Biochemist: The target is a bacterial two-component system response regulator. Its sequence is: MEKKILVVDDEPKIVQVITSRLKANHYETCAAFDGMQAVHLAHEQKPDLIILDIRMPAGGGMSVYKNLKMSSDTATIPIIFLTADASPETREKVLEMGAEGFITKPFDSEDLMKKVNDILGEGA

The starting binder is an antibody Fv, with heavy (HC) and light (LC) variable domains: VH: QVQLVESGGGVVQPGGSLRLSCAASGFTFSSFSMHWVRQVPGKGLEWVAIIHYLPDITYYADSVQGRFTISRDNSKKTLFLRMNSLRAEDTAVYYCAKSEILSFGLDYWGQGTLVTVSS VL: DIQMTQSPSTLSASVGDRVTITCRASQGISNYLAWYQQKPGKAPKLLIYKASNLQSGVPSRFSGSGSGTEFTLTITSLQPEDFATYYCQQAEDKFTFGQGTKVEIK

This is the structural model for those sequences.
Amino acid sequence: MEKKILVVDDEPKIVQVITSRLKANHYETCAAFDGMQAVHLAHEQKPDLIILDIRMPAGGGMSVYKNLKMSSDTATIPIIFLTADASPETREKVLEMGAEGFITKPFDSEDLMKKVNDILGEGA
Amino acid sequence: QVQLVESGGGVVQPGGSLRLSCAASGFTFSSFSMHWVRQVPGKGLEWVAIIHYLPDITYYADSVQGRFTISRDNSKKTLFLRMNSLRAEDTAVYYCAKSEILSFGLDYWGQGTLVTVSS
Amino acid sequence: DIQMTQSPSTLSASVGDRVTITCRASQGISNYLAWYQQKPGKAPKLLIYKASNLQSGVPSRFSGSGSGTEFTLTITSLQPEDFATYYCQQAEDKFTFGQGTKVEIK
């Protein structure tokens, strides 16, 4: 069973690292590099999970999150936030929004994959 | 050499419609997001709309949402702005501008075309 | 929407002066901020992208700094061709411009 994961970050190297790891673990992936693209691809591709950078051009991660939660066809897609800002304020904000997870950059690939598998219900 | 040339400006009555065009050359048009930016003569810049290089993706300023439509024809290397229900406050010089892919800085601009909405 | 406020609205300066223009965002925009120069009758010209990166072909006397909500454009030795209007623009959401700062001859 192949789940599809949308990876959203304006840094192509970060997207490449994450998508390469996900593909090695038999996930399908699609990528977006800005907030406009992320919203579009979430509707078009209907991923099973979105890994979403908080800070991006053309629609920041918080704006993307709110947009997707307001639409019935994307509102149920789980979202893991990705951020370079580990501050308590950022963590509190993410948790108040109800996101399914939170990962700080730089991240441990093993920790990332554990969170992905836990959310998608994969014992794999 | 990047070139952007706007056309289609003119005088139109309130409630009327107008379509602006922007002919692009000197870059791979389909690879870049494109914008319309307007400026009332003697006033500041106002962002109007963007069309992403994935051309189904568009955003608009609140002031034009529902009245203006940005579109592109990648085969003709042309950007469009269809303006409906025009108002006096839409009077401005309209620029088309090319966006950098990741920074969204507007690195090349056309010369502008004047739209005048008057009774 | 994110509002961008520039200060000052007008600035009088002499050739050779150090000029500083500020731009404040109504909410955090990280470093997604560009600066433009516009001369009368001309289209704007990109100077700085992502807050601090100098666009190709722009003289090194121009520099940008800041992140989050406070940003600064600096001209370290004003030249005759630098008398113009300067705009900031955020690229976090809906690409709004500041009101502009006109730099005039003292």

Which site does it cover?

Structural biologist: Two neighbouring patches. HC CDR-H2 meets target Asp34 and a helix bearing Met36, Gln37 and His40. CDR-H3 and the LC surround the target loop from Arg55 to Gly59, beside Asp10. All structures and outcomes here are model predictions, so experiments might show something different. Numbering is sequential along each chain; binder residues are marked HC or LC, and unmarked residues are the target's.

Biochemist: We compare each design with the best so far, the reference, beginning with the starting Fv. What comes of HC Tyr53→Gln and HC Tyr59→Arg in CDR-H2, with LC Asp93→Arg in CDR-L3?

Structural biologist: The design is a far poorer predicted binder and is dropped. It cannot be placed reliably, so its contacts are unknown. In the reference, HC Tyr59 rests against Met36, while HC Tyr53 only grazes Gln37, and LC Asp93 skims Gly59 and Ser63. Putting a charge beside hydrophobic methionine may be costly, but the replacements cannot be separated.

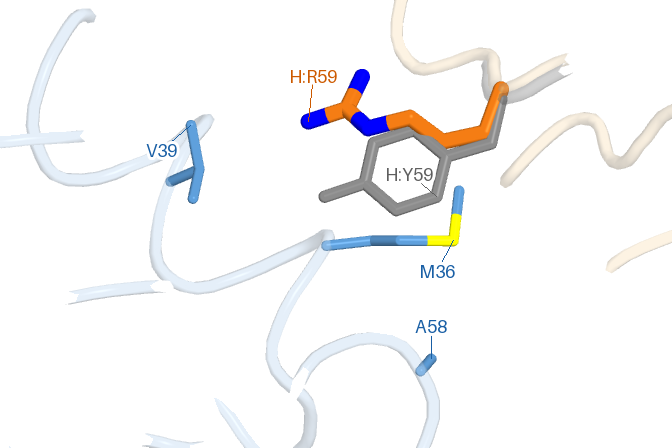
HC Tyr59→Arg overlaid on the reference pose near target Met36, Val39 and Ala58, with the old side chain gray, the new one orange and target residues blue. In every panel, a dashed line is a polar contact in that particular model; the discussion ignores those that don't recur across predictions.

Biochemist: What about HC Ser31→Asp in CDR-H1?

Structural biologist: Predicted binding is essentially unchanged, and the reference stays. Neither residue keeps contact with the target, which probably explains the indifference. Elsewhere, LC Lys50 gains a salt bridge to Asp10 and LC Tyr32 a hydrogen bond to the Met56 backbone, without evident benefit.

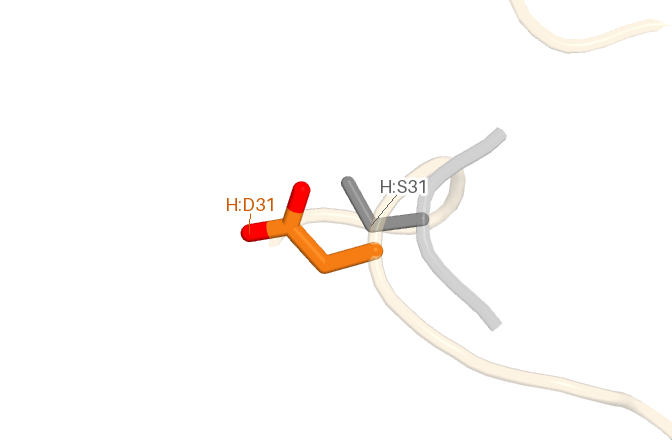
HC Ser31→Asp, with no target residue near enough to draw.

Biochemist: And HC Pro55→Trp in CDR-H2?

Structural biologist: It is predicted to bind more tightly and becomes the reference. Proline makes no lasting contact, whereas tryptophan lies against Gln37, His40 and Leu41. Its broad indole ring probably buries helix surface that proline cannot reach, outweighing a lost contact between HC Leu102 and Pro12.

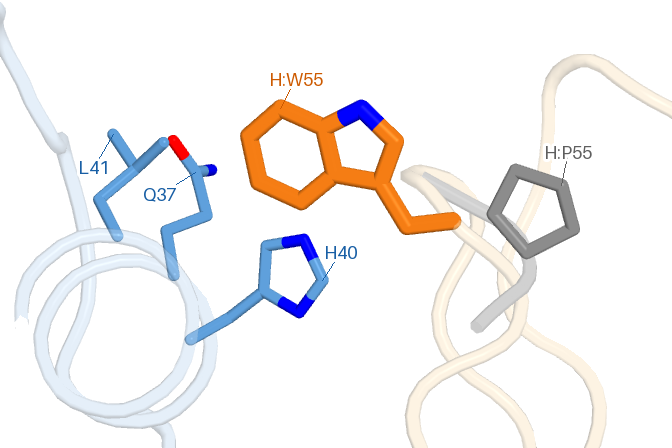
HC Pro55→Trp beside target Gln37, His40 and Leu41.

Biochemist: How does LC Tyr32→Ala in CDR-L1 fare?

Structural biologist: The modelled interaction gets weaker, so tyrosine stays. It hydrogen-bonds to Asp10 and leans on Met56 and Pro57, and alanine's methyl group keeps none of that. LC Glu92 also rearranges, giving up backbone-to-backbone bonds with Ala58 and Gly60 for other hydrogen bonds to Gly60 and Ser63. The likely cost is leaving this side of the target loop uncovered.

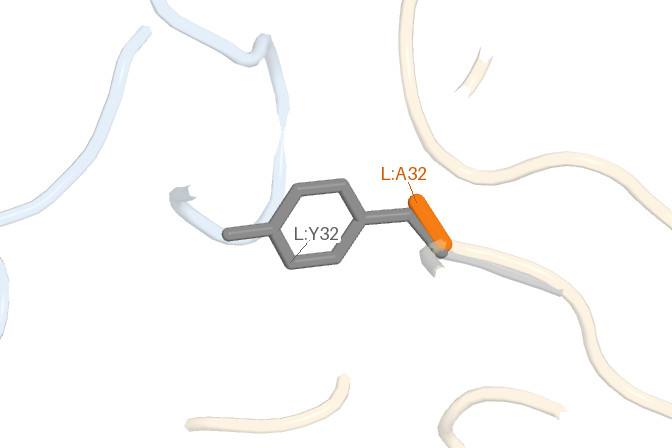
LC Tyr32→Ala, with the old binder overlaid on the new pose and no target residue near enough to draw.

Biochemist: What happens with HC His52→Tyr in CDR-H2 plus LC Tyr32→Leu?

Structural biologist: That pair underperforms badly in silico and is set aside, with no dependable binding geometry. In the reference, HC His52 hydrogen-bonds to Asp34 while fitting against Met36 and Gln37. Tyrosine may be too long for that space, and LC Leu32 has no hydroxyl to offer Asp10. Either or both could be responsible.

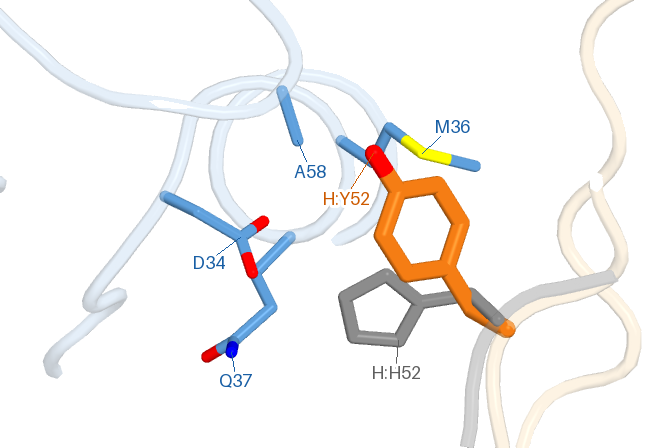
HC His52→Tyr overlaid on the reference pose, with target Asp34, Met36, Gln37 and Ala58.

Biochemist: Take HC Leu54→Val in CDR-H2, HC Phe104→Leu in CDR-H3 and LC Gly28→Gln in CDR-L1.

Structural biologist: Together they are expected to hurt greatly, and none is kept. The new arrangement is uncertain. Beforehand, HC Leu54 contacts Gln37, HC Phe104 covers Pro57 and Ala58, and LC Gly28 just brushes Arg55. Shrinking the hydrophobic side chains could loosen both patches at once, though losing glycine's flexibility might also matter.

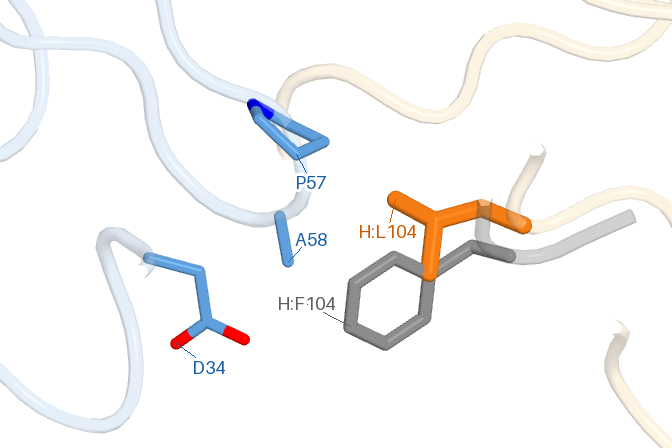
HC Phe104→Leu near target Asp34, Pro57 and Ala58.

Biochemist: What of HC Leu102→Arg in CDR-H3 with LC Tyr32→Trp?

Structural biologist: This design outperforms the reference in silico and takes its place. LC Trp32 loses the hydrogen bond to Asp10 but spreads over Asp10, Met56 and Pro57. HC Leu102 only skims Pro57, while arginine there also lightly reaches Asp10 and Pro12. A larger ring or a positive charge near the aspartate could help, but neither can take the credit alone.

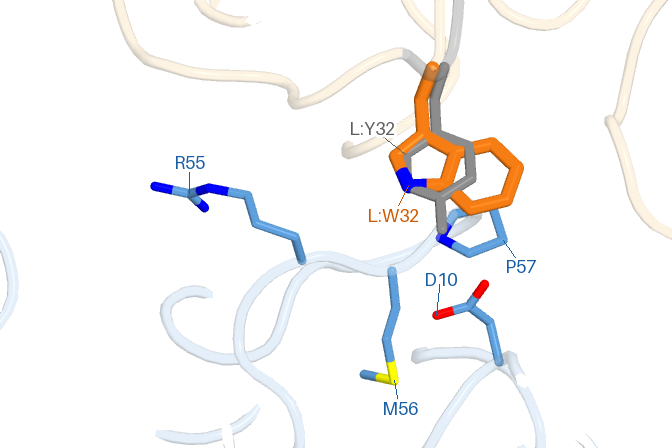
LC Tyr32→Trp with target Asp10, Arg55, Met56 and Pro57.

Biochemist: And LC Ile29→Gly in CDR-L1, with LC Ala91→Ile and LC Lys94→Pro in CDR-L3?

Structural biologist: The modelled interaction gets stronger, and all three carry forward. Where LC Ile29 hardly meets Arg55, glycine hydrogen-bonds to it through the backbone. LC Ile91 keeps alanine's backbone bond to Ala58 and adds nonpolar contact with Pro57. LC position 94 has no lasting contact either way, though proline may stiffen its loop. Together these apparently outweigh losing LC Ser30's contact with Arg55 and LC Glu92's backbone bond to Ala58.

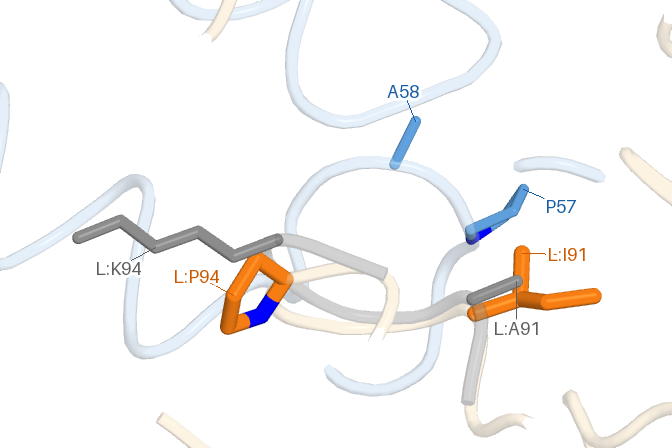
LC Ala91→Ile and LC Lys94→Pro, with target Pro57 and Ala58.

Biochemist: How about HC Thr58→Tyr in CDR-H2, with LC Ile91→Val and LC Glu92→Val in CDR-L3?

Structural biologist: That design is predicted to bind much more weakly, so the reference holds. LC Val92 keeps the backbone bonds to Gly59 and Gly60 and touches Arg55 and Met56, but glutamate's salt bridge to Arg55 is gone. LC Val91 still bonds to Ala58 but loses Pro57. HC Tyr58 makes a backbone hydrogen bond to Asn67, where threonine merely grazes Met36.

The whole binder also shifts. HC Trp55 gains a hydrogen bond to His40, HC Tyr59 bonds to the Gly35 backbone and HC Ile57 meets Val39, but HC His52 lets go of Asp34 and Gln37. The new contacts seem a poor exchange for the old.

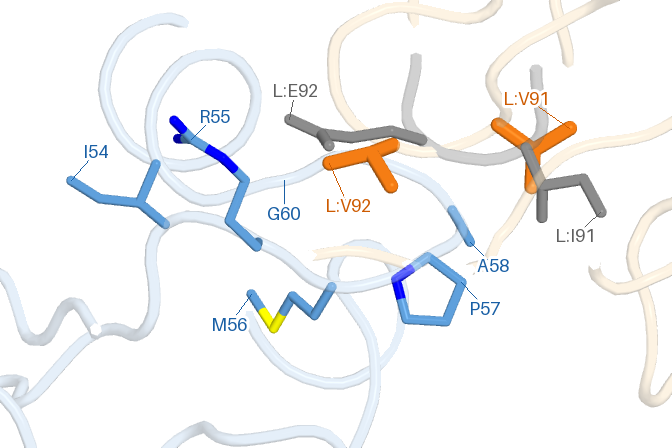
LC Glu92→Val and LC Ile91→Val, with target Ile54 through Ala58 and Gly60.

Biochemist: What follows from LC Trp32→Met with LC Phe95→Trp in CDR-L3?

Structural biologist: A much poorer predicted binder, which is discarded. No trustworthy placement emerges. In the reference, LC Trp32 covers Asp10, Met56 and Pro57, and LC Phe95 sits against Ala58. Flexible methionine may substitute poorly for a flat ring, and tryptophan may crowd Ala58.

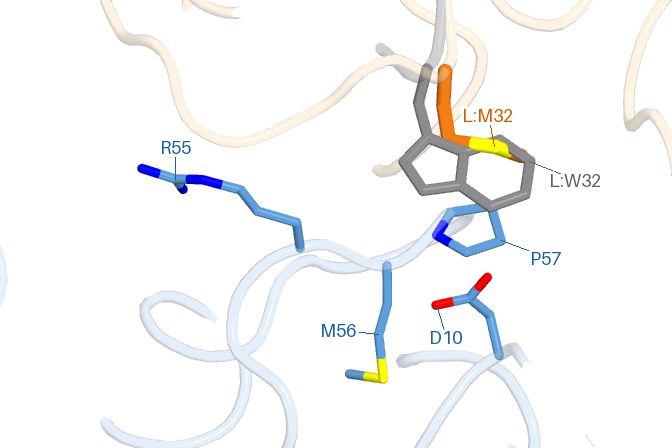
LC Trp32→Met overlaid on the reference pose, with target Asp10, Arg55, Met56 and Pro57.

Biochemist: Suppose LC Trp32→Met comes with HC Trp55→Leu and LC Phe95→Lys.

Structural biologist: Modelled binding again becomes far weaker, and the reference stays. With the docking uncertain, I can only reason from what is removed: aromatic rings on the target loop, and HC Trp55's cover over Gln37, His40 and Leu41. Lysine would also bring a charge beside nonpolar Ala58. LC Met32 is common to this design and the previous one, but neither isolates it.

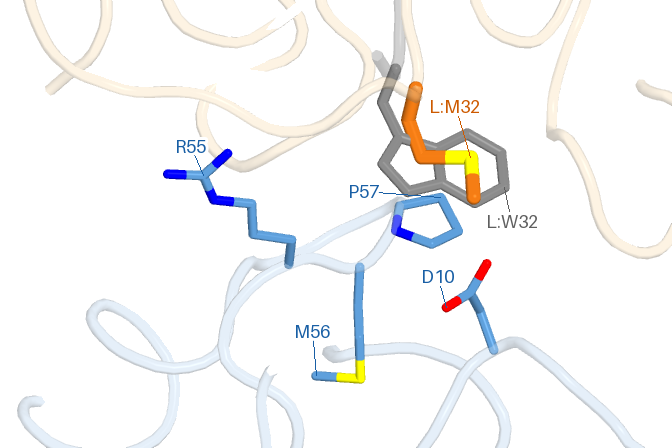
LC Trp32→Met near target Asp10, Arg55, Met56 and Pro57.

Biochemist: What about HC Ile101→Thr in CDR-H3 with LC Trp32→Tyr?

Structural biologist: The pair is expected to help and gives the new reference. Restored LC Tyr32 hydrogen-bonds to Asp10 and lies against it and Pro57, though it lacks tryptophan's contact with Met56. LC Ser30 regains Arg55. HC position 101 has no lasting contact before or after, so contacts cannot explain any effect there. The hydroxyl's bond to the carboxylate is a plausible gain, but this does not prove that tyrosine beats tryptophan by itself.

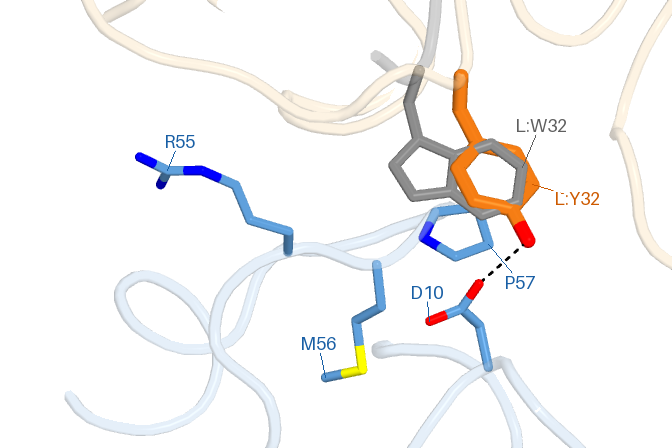
LC Trp32→Tyr with target Asp10, Arg55, Met56 and Pro57.

Biochemist: And HC Phe104→Arg?

Structural biologist: It underperforms by a wide margin in silico, so phenylalanine stays. The ring contacts Asp34, Pro57 and Ala58. Arginine retains Asp34 and Pro57 and adds a salt bridge to Asp34, but loses Ala58. HC Tyr53 also gains a hydrogen bond to Gln37. Presumably these polar gains cannot repay the loss of ring packing and the cost of stripping water from a charge.

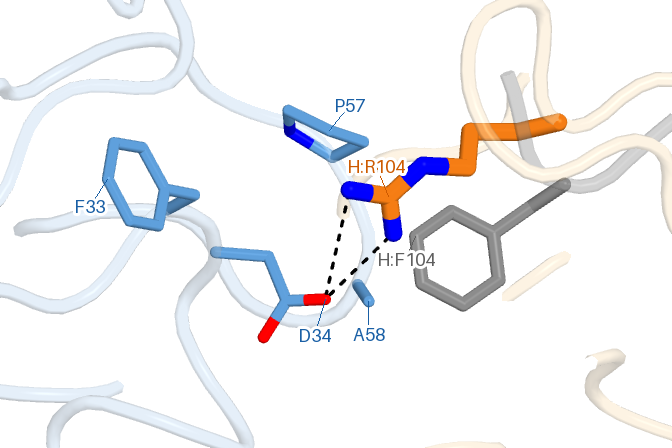
HC Phe104→Arg among target Phe33, Asp34, Pro57 and Ala58.

Biochemist: How do HC Ile50→Arg and HC Tyr53→Phe, both in CDR-H2, fare?

Structural biologist: They are predicted to weaken binding sharply and are not kept. The design has no reliable orientation on the target. In the reference, HC Ile50 nestles against Met36, while HC Tyr53 scarcely reaches Gln37. I suspect the long, charged arginine disrupts the hydrophobic cluster around Met36.

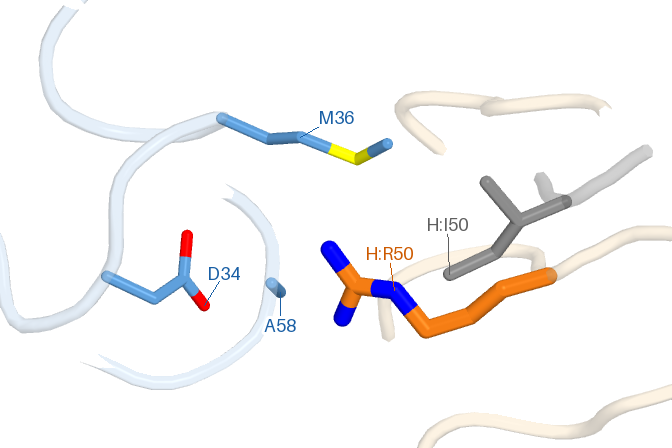
HC Ile50→Arg near target Asp34, Met36 and Ala58.

Biochemist: What about HC Tyr53→Phe with LC Gly28→Arg?

Structural biologist: It performs about the same in silico, leaving the reference in place. Phenylalanine brushes Gln37 just as tyrosine does. LC Arg28 puts a like charge near Arg55, which glycine only grazes, with no clear net penalty. Unless the effects cancel, HC Phe53 is tolerated, pointing to HC Arg50 as the previous design's problem.

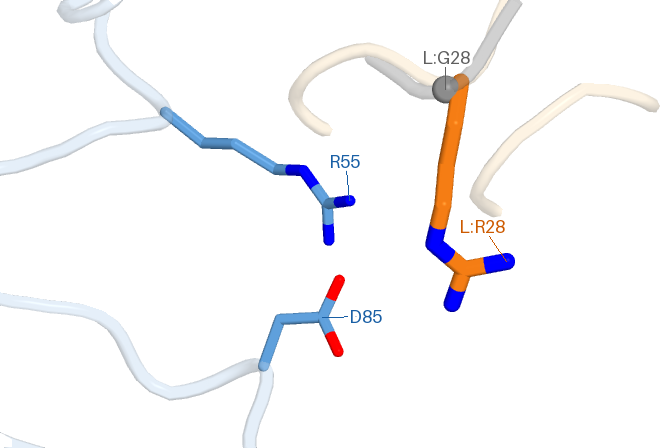
LC Gly28→Arg with target Arg55 and Asp85.

Biochemist: Which design is best overall?

Structural biologist: The one carrying HC Pro55→Trp, HC Ile101→Thr, HC Leu102→Arg, LC Ile29→Gly, LC Ala91→Ile and LC Lys94→Pro. It is a far better predicted binder than the start, with a confidently modelled interface in which HC Arg102 now rests against Phe33. Its sequence is: VH: QVQLVESGGGVVQPGGSLRLSCAASGFTFSSFSMHWVRQVPGKGLEWVAIIHYLWDITYYADSVQGRFTISRDNSKKTLFLRMNSLRAEDTAVYYCAKSETRSFGLDYWGQGTLVTVSS VL: DIQMTQSPSTLSASVGDRVTITCRASQGGSNYLAWYQQKPGKAPKLLIYKASNLQSGVPSRFSGSGSGTEFTLTITSLQPEDFATYYCQQIEDPFTFGQGTKVEIK

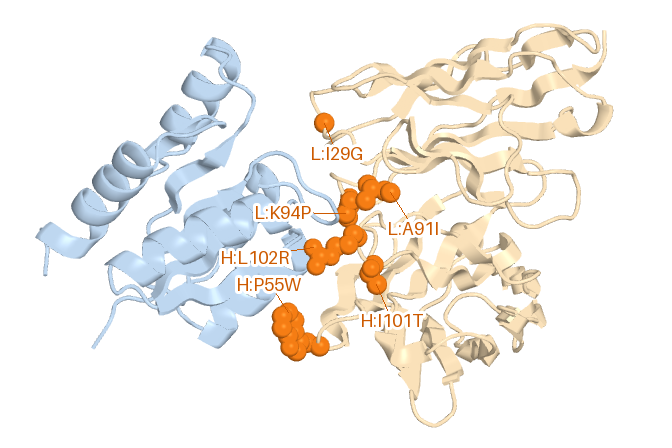
The whole final complex, with the target pale blue, the binder pale orange and side chains that differ from the start as orange spheres.

Biochemist: So what does this target want from a binder?

Structural biologist: On the helix, the predictions favor hydrophobic cover: HC Ile50, HC Ile57 and HC Tyr59 around Met36, HC Leu54 on Gln37, and a large ring at HC position 55 spanning Gln37, His40 and Leu41. HC His52 supplies a compact hydrogen-bonding partner for Asp34.

On the loop, they favor aromatic rings around Pro57 and Ala58: HC Phe104, LC Phe95, and tyrosine or tryptophan at LC position 32, which also meets Asp10. LC Ile91 and LC Glu92 pair their backbones with Ala58 and Gly59.

The evidence is clearest for HC Trp55, HC Phe104 and LC Tyr32, where single replacements isolate the effect; the rest relies on contacts and combined replacements. The predictions argue against shrinking those rings, putting charge beside Met36, or trading a well-seated aromatic side chain for a salt bridge.